The site on the copper chaperone PCu(A)C poses a problem of mixed chemistry. Its strands, loops and short helix place charged groups beside prolines and other nonpolar residues, so a binder must displace water from hydrophobic patches without leaving their polar neighbors unsatisfied.

Target sequence: MAVPVTTDITPVEKSYWIRWLPNALPAAGYVTLKNSSGQSFDVSKIKSPDYQSVTIYETVVDEESSKMVKLDKFTIPAEGEFVFTPGKHHLKLEKPTRLLTPGDIAQIIFFLSDGKVFKINMPIRTSPELY

Starting antibody Fv: VH: QVQLVQSGAEVKKPGASVKVSCKASGYTFTNYFIHWVRQAPGQGLEWMGYIYPKVGIIKYHQNFKDRVTMTRDTSISTAYMELSRLRSDDTAVYYCARGGSIYDISRISFYWGQGTTVTVSS VL: DIVMSQSPSSLSASVGDRVTITCKSSQSLYNSDYKRNFLAWYQQKPGKSPKLLIYWASNLKSGVPDRFSGSGSGTDFTLTISSLQPEDFATYYCQQSYSGFTFGQGTKLEIK

Co-folded model of the target and the binder:
């Protein structure tokens, strides 16, 4: 039985990609999710056929350092956005189910609180050296 | 607060090796790159390479790749840089610096050790 | 390597002067995924390690006086000190972190 696909959530163009990291390090997923409806949505479950583990992280910055804090859920506000971008939030993508390298595409599936899903194909890119 | 404390000054003869240590505190050592940068007397800053302590990812600048070895001991939050076959023009102050976190770029900045003077003379 | 060229190599100025230092890279430092220029400015005094002033071309590091500012994008960048103070006489370096790591050759700022 197919889960209904939402029409209320769209990705901002050119906002979505997976930052691939060498040595089997977890990858980082980014996307800006736009909600065109008058209803907010909670997302507590995210799956992928390409990664066995998808978890939500927030970057919390103090004066000298930042910390990555795991979130159990996030909310896409009514007529608003939720932003996964470096320095704010990322999807931690672990345990790929197949060999994934830059140039590949992986699917991420967000489960909304109304019972619908948002699916997106994200390009995998090399990480810039931002160290 | 982030702090990098380096080993003391060294005097070496040509042909020897030197190993400089860099002990980190005030942050999660394994989550941040450590860079090595040197500065010869009266000269500018010269990047030598980096190490990512969590998994030991290393990049050496081409000018040093045949003579430099970068290692770490995560149990004591310490990075090491060893330069072999020393020459008189290796006389410099050697700095370690905490670079960026692999996942967070909101505050990318180098935090520097105090420097280690290495003098290579006959 | 991305080559970083600073201008001038040295500069004499008086307390209260407005000073500009330029830095030019051999290729763009702008990353469209991060929407940032990966360019930093450092201050170094004799016998001391470098001190970060500006990151991402224009972001002032916490604790740095606001007389320091950075501007520019792509390949051309400027550090400005709006009113020189006695403690600002030092050598200044730009540094790229877009691909590998390189420093400009430095600009020595001296009291006139």
């Amino acid at each position: 039985m197919a889960v209904p696909v939402t029409t209320d959530i769209t990705p901002v163009e050119k906002s979505y990609w997976i930052r691939w990291l060498p040595n089997a390090l977890p990858a980082a997923g980014y996307v800006t999710l736009k909600n065109s409806s008058g209803q907010s949505f909670d997302v507590s479950k995210i799956k992928s056929p390409d990664y066995q583990s998808v978890t939500i992280y927030e970057t919390v910055v103090d004066e000298e350092s930042s910390k990555m804090v795991k979130l159990d859920k996030f909310t896409i506000p009514a007529e608003g956005e939720f932003v996964f971008t470096p320095g704010k939030h990322h999807l931690k993508l672990e345990k790929p189910t197949r060999l994934l390298t830059p140039g590949d595409i992986a699917q991420i599936i967000f489960f909304l609180s109304d019972g619908k899903v948002f699916k997106i194909n994200m390009p995998i890119r090399t990480s810039p050296e931002l160290y | 607060q982030v702090q990098l404390v380096q080993s003391g000054a060294e005097v070496k003869k040509p042909g020897a090796s030197v190993k400089v240590s860099c002990k980190a505190s005030g942050y999660t050592f394994t989550n941040y790159f450590i860079h090595w940068v040197r500065q010869a007397p009266g000269q500018g800053l010269e990047w030598m390479g980096y190490i990512y302590p969590k998994v030991g990812i290393i990049k050496y600048h081409q000018n040093f790749k045949d003579r430099v070895t970068m290692t770490r001991d995560t149990s004591i939050s310490t990075a090491y840089m060893e330069l072999s076959r020393l020459r008189s023009d290796d006389t410099a102050v050697y700095y370690c610096a905490r670079g960026g976190s692999i996942y967070d770029i909101s505050r990318i900045s180098f935090y520097w050790g105090q420097g280690t003077t290495v003098t290579v003379s006959s | 390597d991305i080559v970083m060229s600073q201008s001038p190599s040295s500069l004499s100025a008086s307390v209260g002067d407005r000073v500009t230092i330029t830095c030019k890279s051999s290729q763009s430092l702008y990353n469209s995924d991060y929407k940032r220029n990966f360019l930093a400015w450092y201050q170094q005094k004799p016998g001391k390690s470098p001190k970060l002033l500006i990151y991402w071309a224009s972001n002032l590091k916490s604790g740095v006086p606001d007389r320091f500012s950075g501007s520019g994008s792509g390949t051309d960048f400027t550090l400005t000190i709006s009113s020189l103070q006695p403690e600002d006489f030092a050598t200044y370096y730009c540094q790229q972190s877009y691909s590998g790591f390189t420093f400009g050759q430095g600009t020595k700022l001296e009291i006139k």

All structures and outcomes here were computed rather than measured, and real binding may differ. Antibody residues are marked HC (heavy chain) or LC (light chain), and unmarked residues belong to the target. Numbering runs sequentially along each chain. Each step began from the best design so far, called the template.

## Step 1: HC 101, 105 and 109

The HC replacements S to L at position 101, I to F at position 105 and S to L at position 109, all in CDR-H3, were predicted to improve binding. HC S101 had only grazed M68, whereas leucine lay against S66, K67 and M68 and hydrogen-bonded to S66 through its backbone. HC F105 exchanged isoleucine's contact with P86 for T59, V61, S66 and G87. HC 109 made no steady contact in either form.

Larger nonpolar side chains probably buried more surface, but the pose also shifted, and no single replacement could be credited. This design became the template.

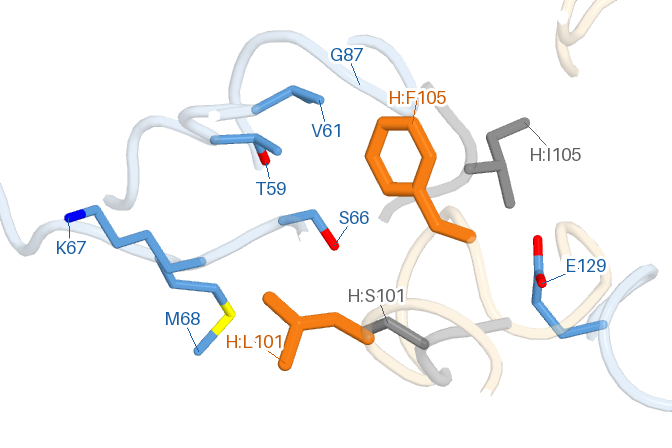
HC S to L at position 101 and I to F at position 105 (old side chains gray, new orange), with target T59, V61, S66, K67, M68 and G87 in blue. Here and below, any dashes link polar atoms that lie close in one sampled model; a bond that most other predictions lack is treated as absent in the text.

## Step 2: HC 52 and 107, LC 34

With HC Y to F at position 52, HC R to G at position 107 and LC Y to V at position 34, the design was predicted to bind worse. HC 52 still touched L25, but glycine lost arginine's hydrogen bonds to the backbone of P128, E129 and Y131. In CDR-L1, valine kept P86 while giving up W17, P128 and a hydrogen bond to E129. Either shortened side chain could have been responsible.

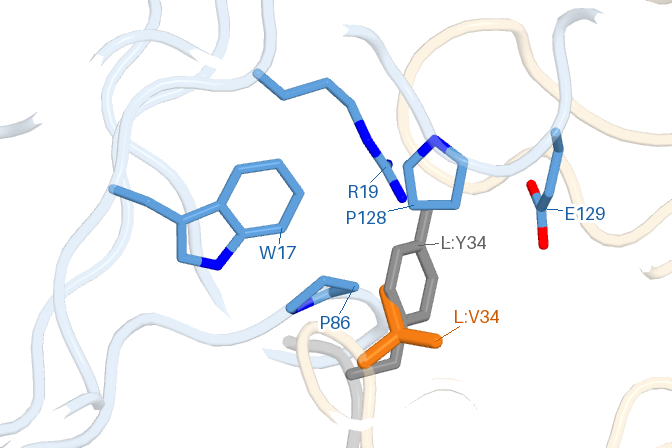
LC Y to V at position 34, with target W17, P86, P128 and E129.

## Step 3: HC 55

HC V to N at position 55 worsened predicted binding. This CDR-H2 valine had rested against N23 and L25, which asparagine scarcely reached. A polar amide was probably a poorer partner for the leucine.

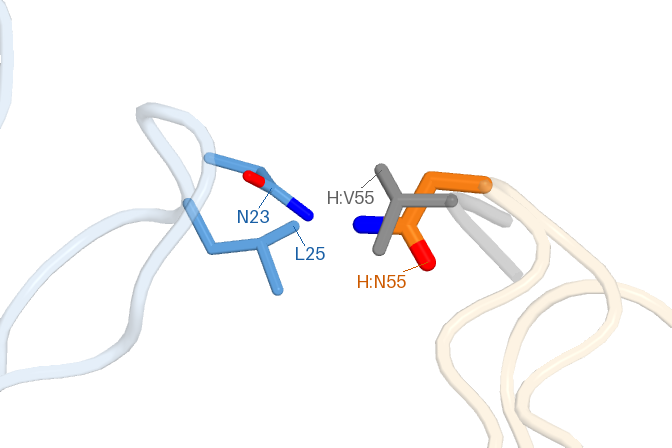
HC V to N at position 55, with target N23 and L25.

## Step 4: HC 107

HC R to N at position 107 gave a design predicted to bind better. Asparagine kept the contact and backbone hydrogen bond with E129 but dropped arginine's bonds to P128 and Y131. Meanwhile HC Y32 bonded to S65, LC N31 met P128 and LC Y34 settled against E129. The shorter side chain may have let neighboring loops seat more closely. It was carried forward.

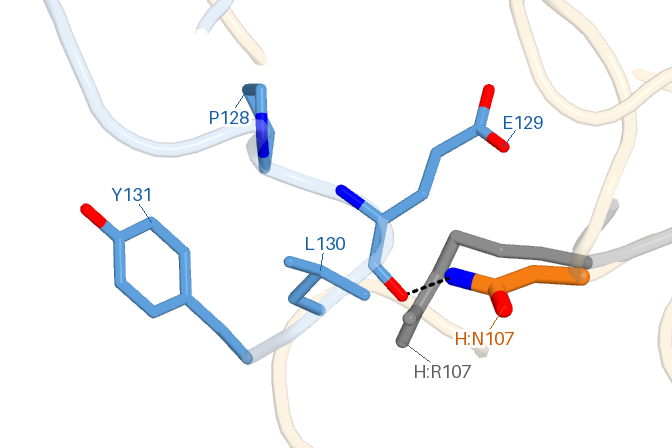
HC R to N at position 107, with target P128, E129, L130 and Y131.

## Step 5: LC 100

Predicted binding was about the same after LC G to T at position 100. The CDR-L3 glycine had shared a backbone hydrogen bond with Y131, which threonine only brushed, and HC K59 also lost its bond there. These losses did not explain the neutral result. The template kept glycine.

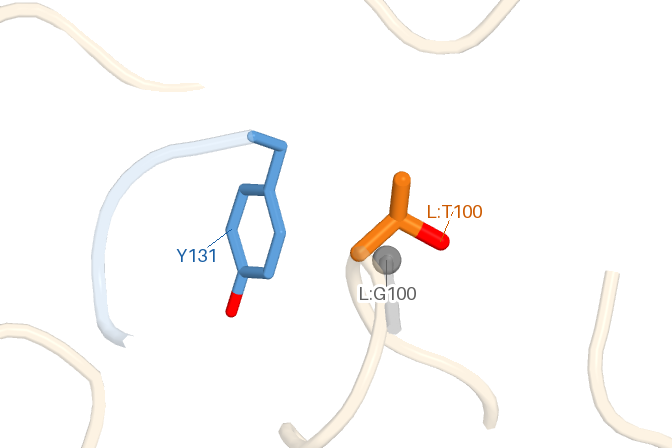
LC G to T at position 100, with target Y131.

## Step 6: HC 55 and 103, LC 34

Combining HC V to G at position 55, HC Y to F at position 103 and LC Y to F at position 34 made predicted binding far worse. Glycine traded valine's contacts with N23 and L25 for a backbone hydrogen bond to N23. HC F103 kept most of its partners, exchanging L21 for A27 and A28. LC F34 retained only P86, losing W17, P128 and the hydrogen bonds to R19 and E129. This step alone could not separate the effects.

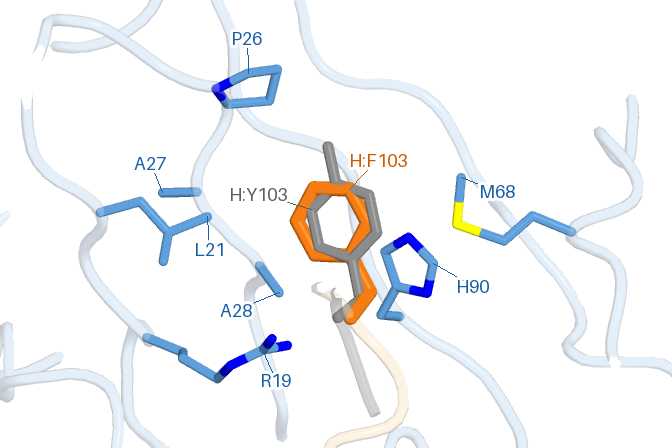
HC Y to F at position 103, with target R19, L21, P26, A27, A28, M68 and H90.

## Step 7: LC 34, phenylalanine

Made alone, LC Y to F at position 34 produced a design predicted to bind far worse. The ring still met W17 and P86, but contact with P128 and the bonds to R19 and E129 disappeared. Phenylalanine lacks only tyrosine's hydroxyl, which probably held the ring in place among these charged residues. That loss may also have accounted for much of step 6.

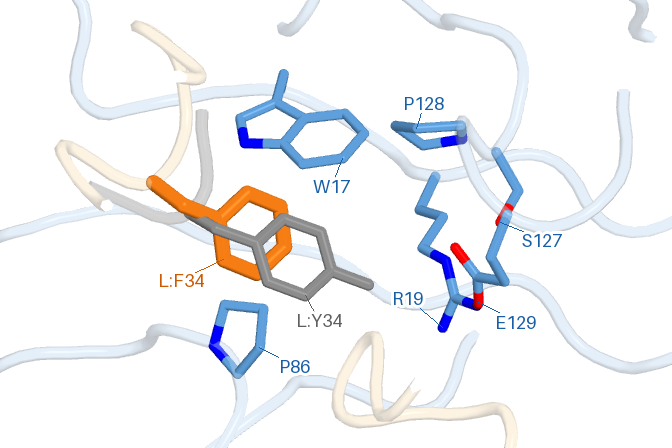
LC Y to F at position 34, with target W17, R19, P86, P128 and E129.

## Step 8: LC 34, leucine

For LC Y to L at position 34, the prediction was far worse binding. Leucine preserved the W17 and P86 contacts and lost R19, P128 and E129, just as phenylalanine had. Nonpolar bulk alone appeared insufficient here.

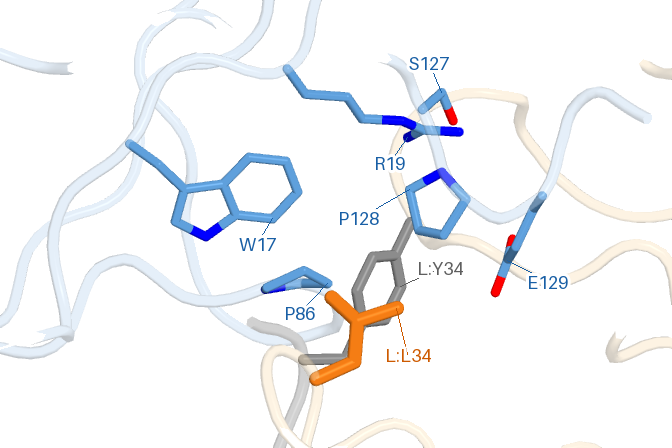
LC Y to L at position 34, with target W17, R19, P86, P128 and E129.

## Step 9: LC 38

The variant with LC F to L at position 38 was predicted to bind worse. Phenylalanine had lain against P128, while leucine found no lasting partner. Aromatic faces associate well with proline rings, and the smaller, branched side chain probably could not reproduce that fit.

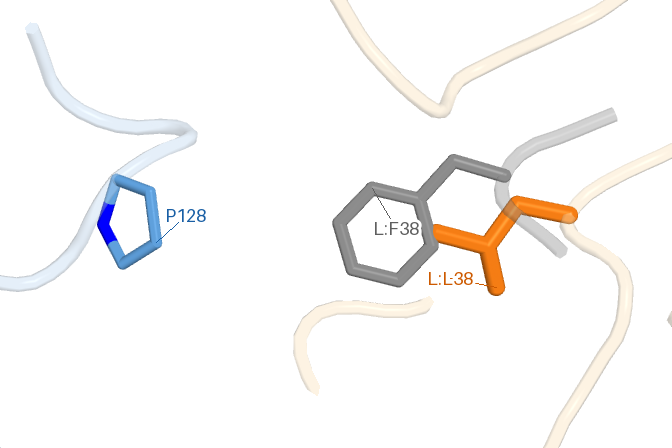
LC F to L at position 38, with target P128.

## Step 10: HC 100

HC G to Q at position 100 left predicted binding far worse. Both residues merely skimmed S66, so direct contacts offered no explanation. Elsewhere, hydrogen bonds from HC Y32 to S65, HC L101 to S66 and HC Y103 to R19 were lost, although HC D104 and HC F105 found new partners. Glycine may have permitted a CDR-H3 shape that glutamine disturbed.

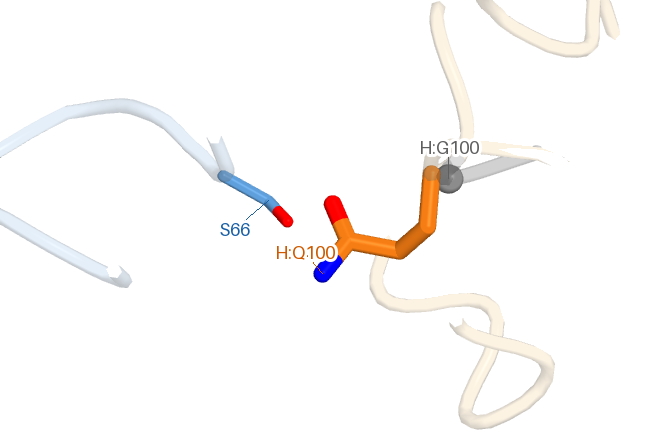
HC G to Q at position 100, with target S66.

## Step 11: HC 102

After HC I to S at position 102, the design was predicted to bind better. Isoleucine had touched L21, whereas serine met M68. HC F33 and HC Y50 gained contact with E129, the latter bonding to its backbone instead of that of L130, while HC Y32 lost its bonds to S65 and S66. The benefit may have come from a rearrangement allowed by the smaller residue. Serine joined the template.

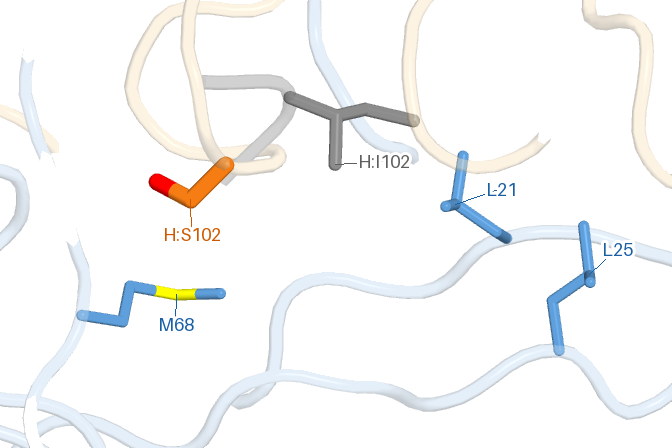
HC I to S at position 102, with target L21, L25 and M68.

## Step 12: HC 59, 102 and 103

The HC replacements K to E at position 59, S to E at position 102 and Y to R at position 103 were predicted to make binding far worse. In the template, HC K59 had bonded to the Y131 backbone, HC S102 had touched M68, and HC Y103 had engaged R19 and P26. The variant could not be placed reliably, so its contacts were unknown. Repulsion, such as between the new arginine and R19, was one possible cause.

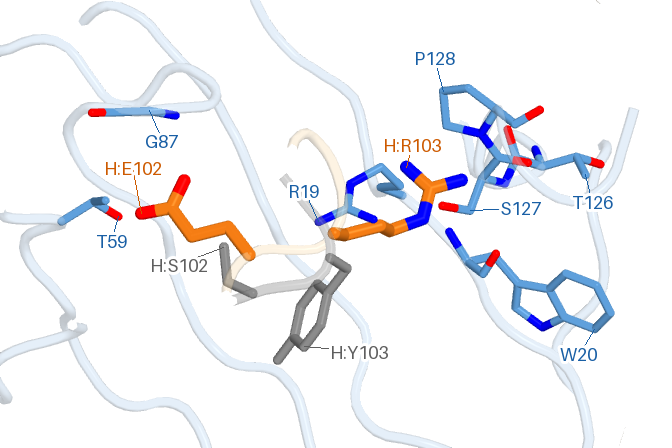
HC S to E at position 102 and Y to R at position 103, laid onto the template's pose, with target R19, W20, T59, G87 and P128.

## Step 13: HC 106

HC S to L at position 106 led to worse predicted binding. Serine had hydrogen-bonded to E129; leucine still touched that residue but could bond only through its backbone. HC F33 and HC Y50 also lost hold of E129. A small hydroxyl side chain probably suited the carboxylate better than a bulky hydrocarbon.

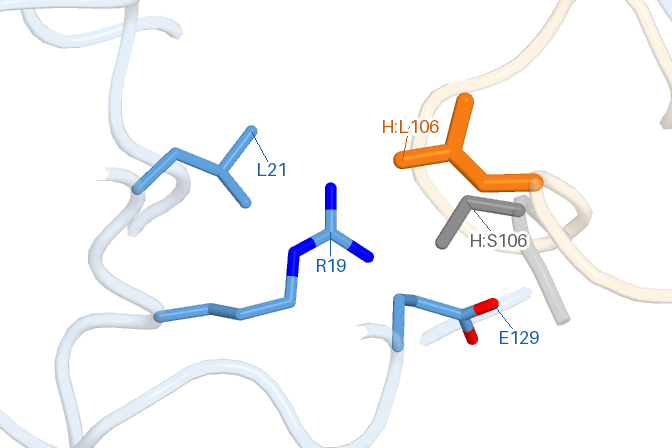
HC S to L at position 106, with target R19, L21 and E129.

## Step 14: HC 59

With HC K to D at position 59, the design was predicted to bind far worse. Lysine's hydrogen bond to the Y131 backbone gave way to a glancing contact, and LC G100 lost its bond there too. Because Y131 ends the chain and E129 lies nearby, this region probably repelled an acidic side chain, as it may have in step 12.

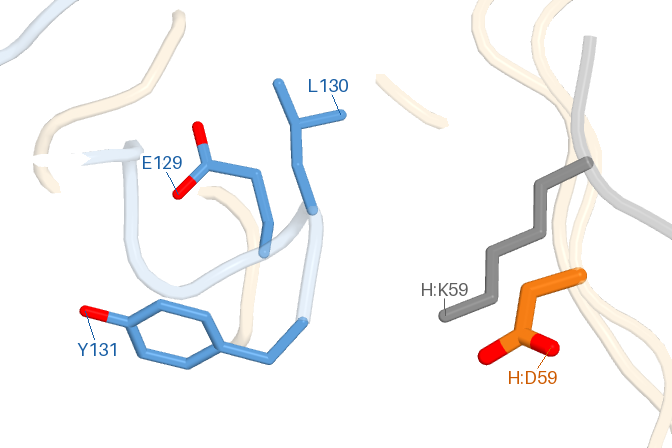
HC K to D at position 59, with target E129, L130 and Y131.

## Step 15: HC 33, LC 34 and 62

Together, HC F to K at position 33, LC Y to E at position 34 and LC S to K at position 62 worsened predicted binding. HC 33 exchanged contact with E129 for a bond to the Y131 backbone. LC E34 kept W17, formed a salt bridge with R19 and bonded to S127, but lost P86 and P128. LC K62 touched D62 and E63 without serine's hydrogen bonds to their backbone. The new polar bonds apparently did not repay these losses, though no replacement was isolated.

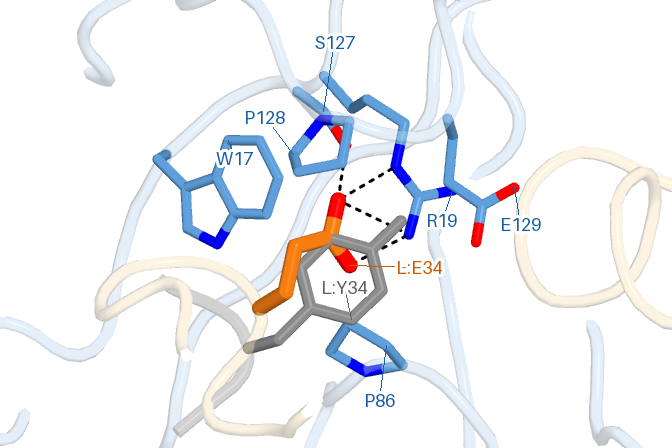
LC Y to E at position 34, with target W17, R19, P86, S127 and P128.

## What the target favored

The best design was the template from step 11, which carried HC L101, S102, F105, N107 and L109. It was predicted to bind far better than the start, with a confidently modelled interface.

Final sequence: VH: QVQLVQSGAEVKKPGASVKVSCKASGYTFTNYFIHWVRQAPGQGLEWMGYIYPKVGIIKYHQNFKDRVTMTRDTSISTAYMELSRLRSDDTAVYYCARGGLSYDFSNILFYWGQGTTVTVSS VL: DIVMSQSPSSLSASVGDRVTITCKSSQSLYNSDYKRNFLAWYQQKPGKSPKLLIYWASNLKSGVPDRFSGSGSGTDFTLTISSLQPEDFATYYCQQSYSGFTFGQGTKLEIK

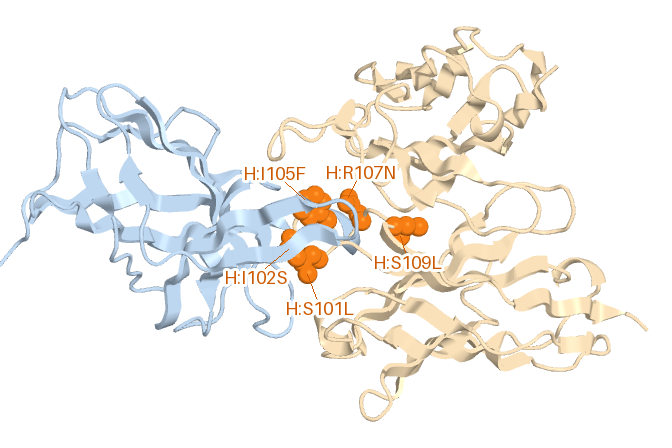
The final complex, with the target pale blue, the binder pale orange and side chains that differ from the start as orange spheres.

The predictions favored an interface built around CDR-H3, with nonpolar bulk at HC 101 against S66 to M68 and at HC 105 beside G87, although these were tested only together with HC L109. They preferred glycine at HC 100 and small polar residues at HC 102, 106 and 107. HC Y103 and HC D104 engaged R19, the latter through a salt bridge.

Around this core, the predictions favored tyrosine at LC 34, an aromatic ring at LC 38 against P128, nonpolar valine at HC 55 against L25, and lysine at HC 59 beside the target's C terminus. They argued against an acid at HC 59, added bulk at HC 100 or 106, and removal of the LC Y34 hydroxyl, even though that tyrosine's hydrogen bonds did not persist in the final model.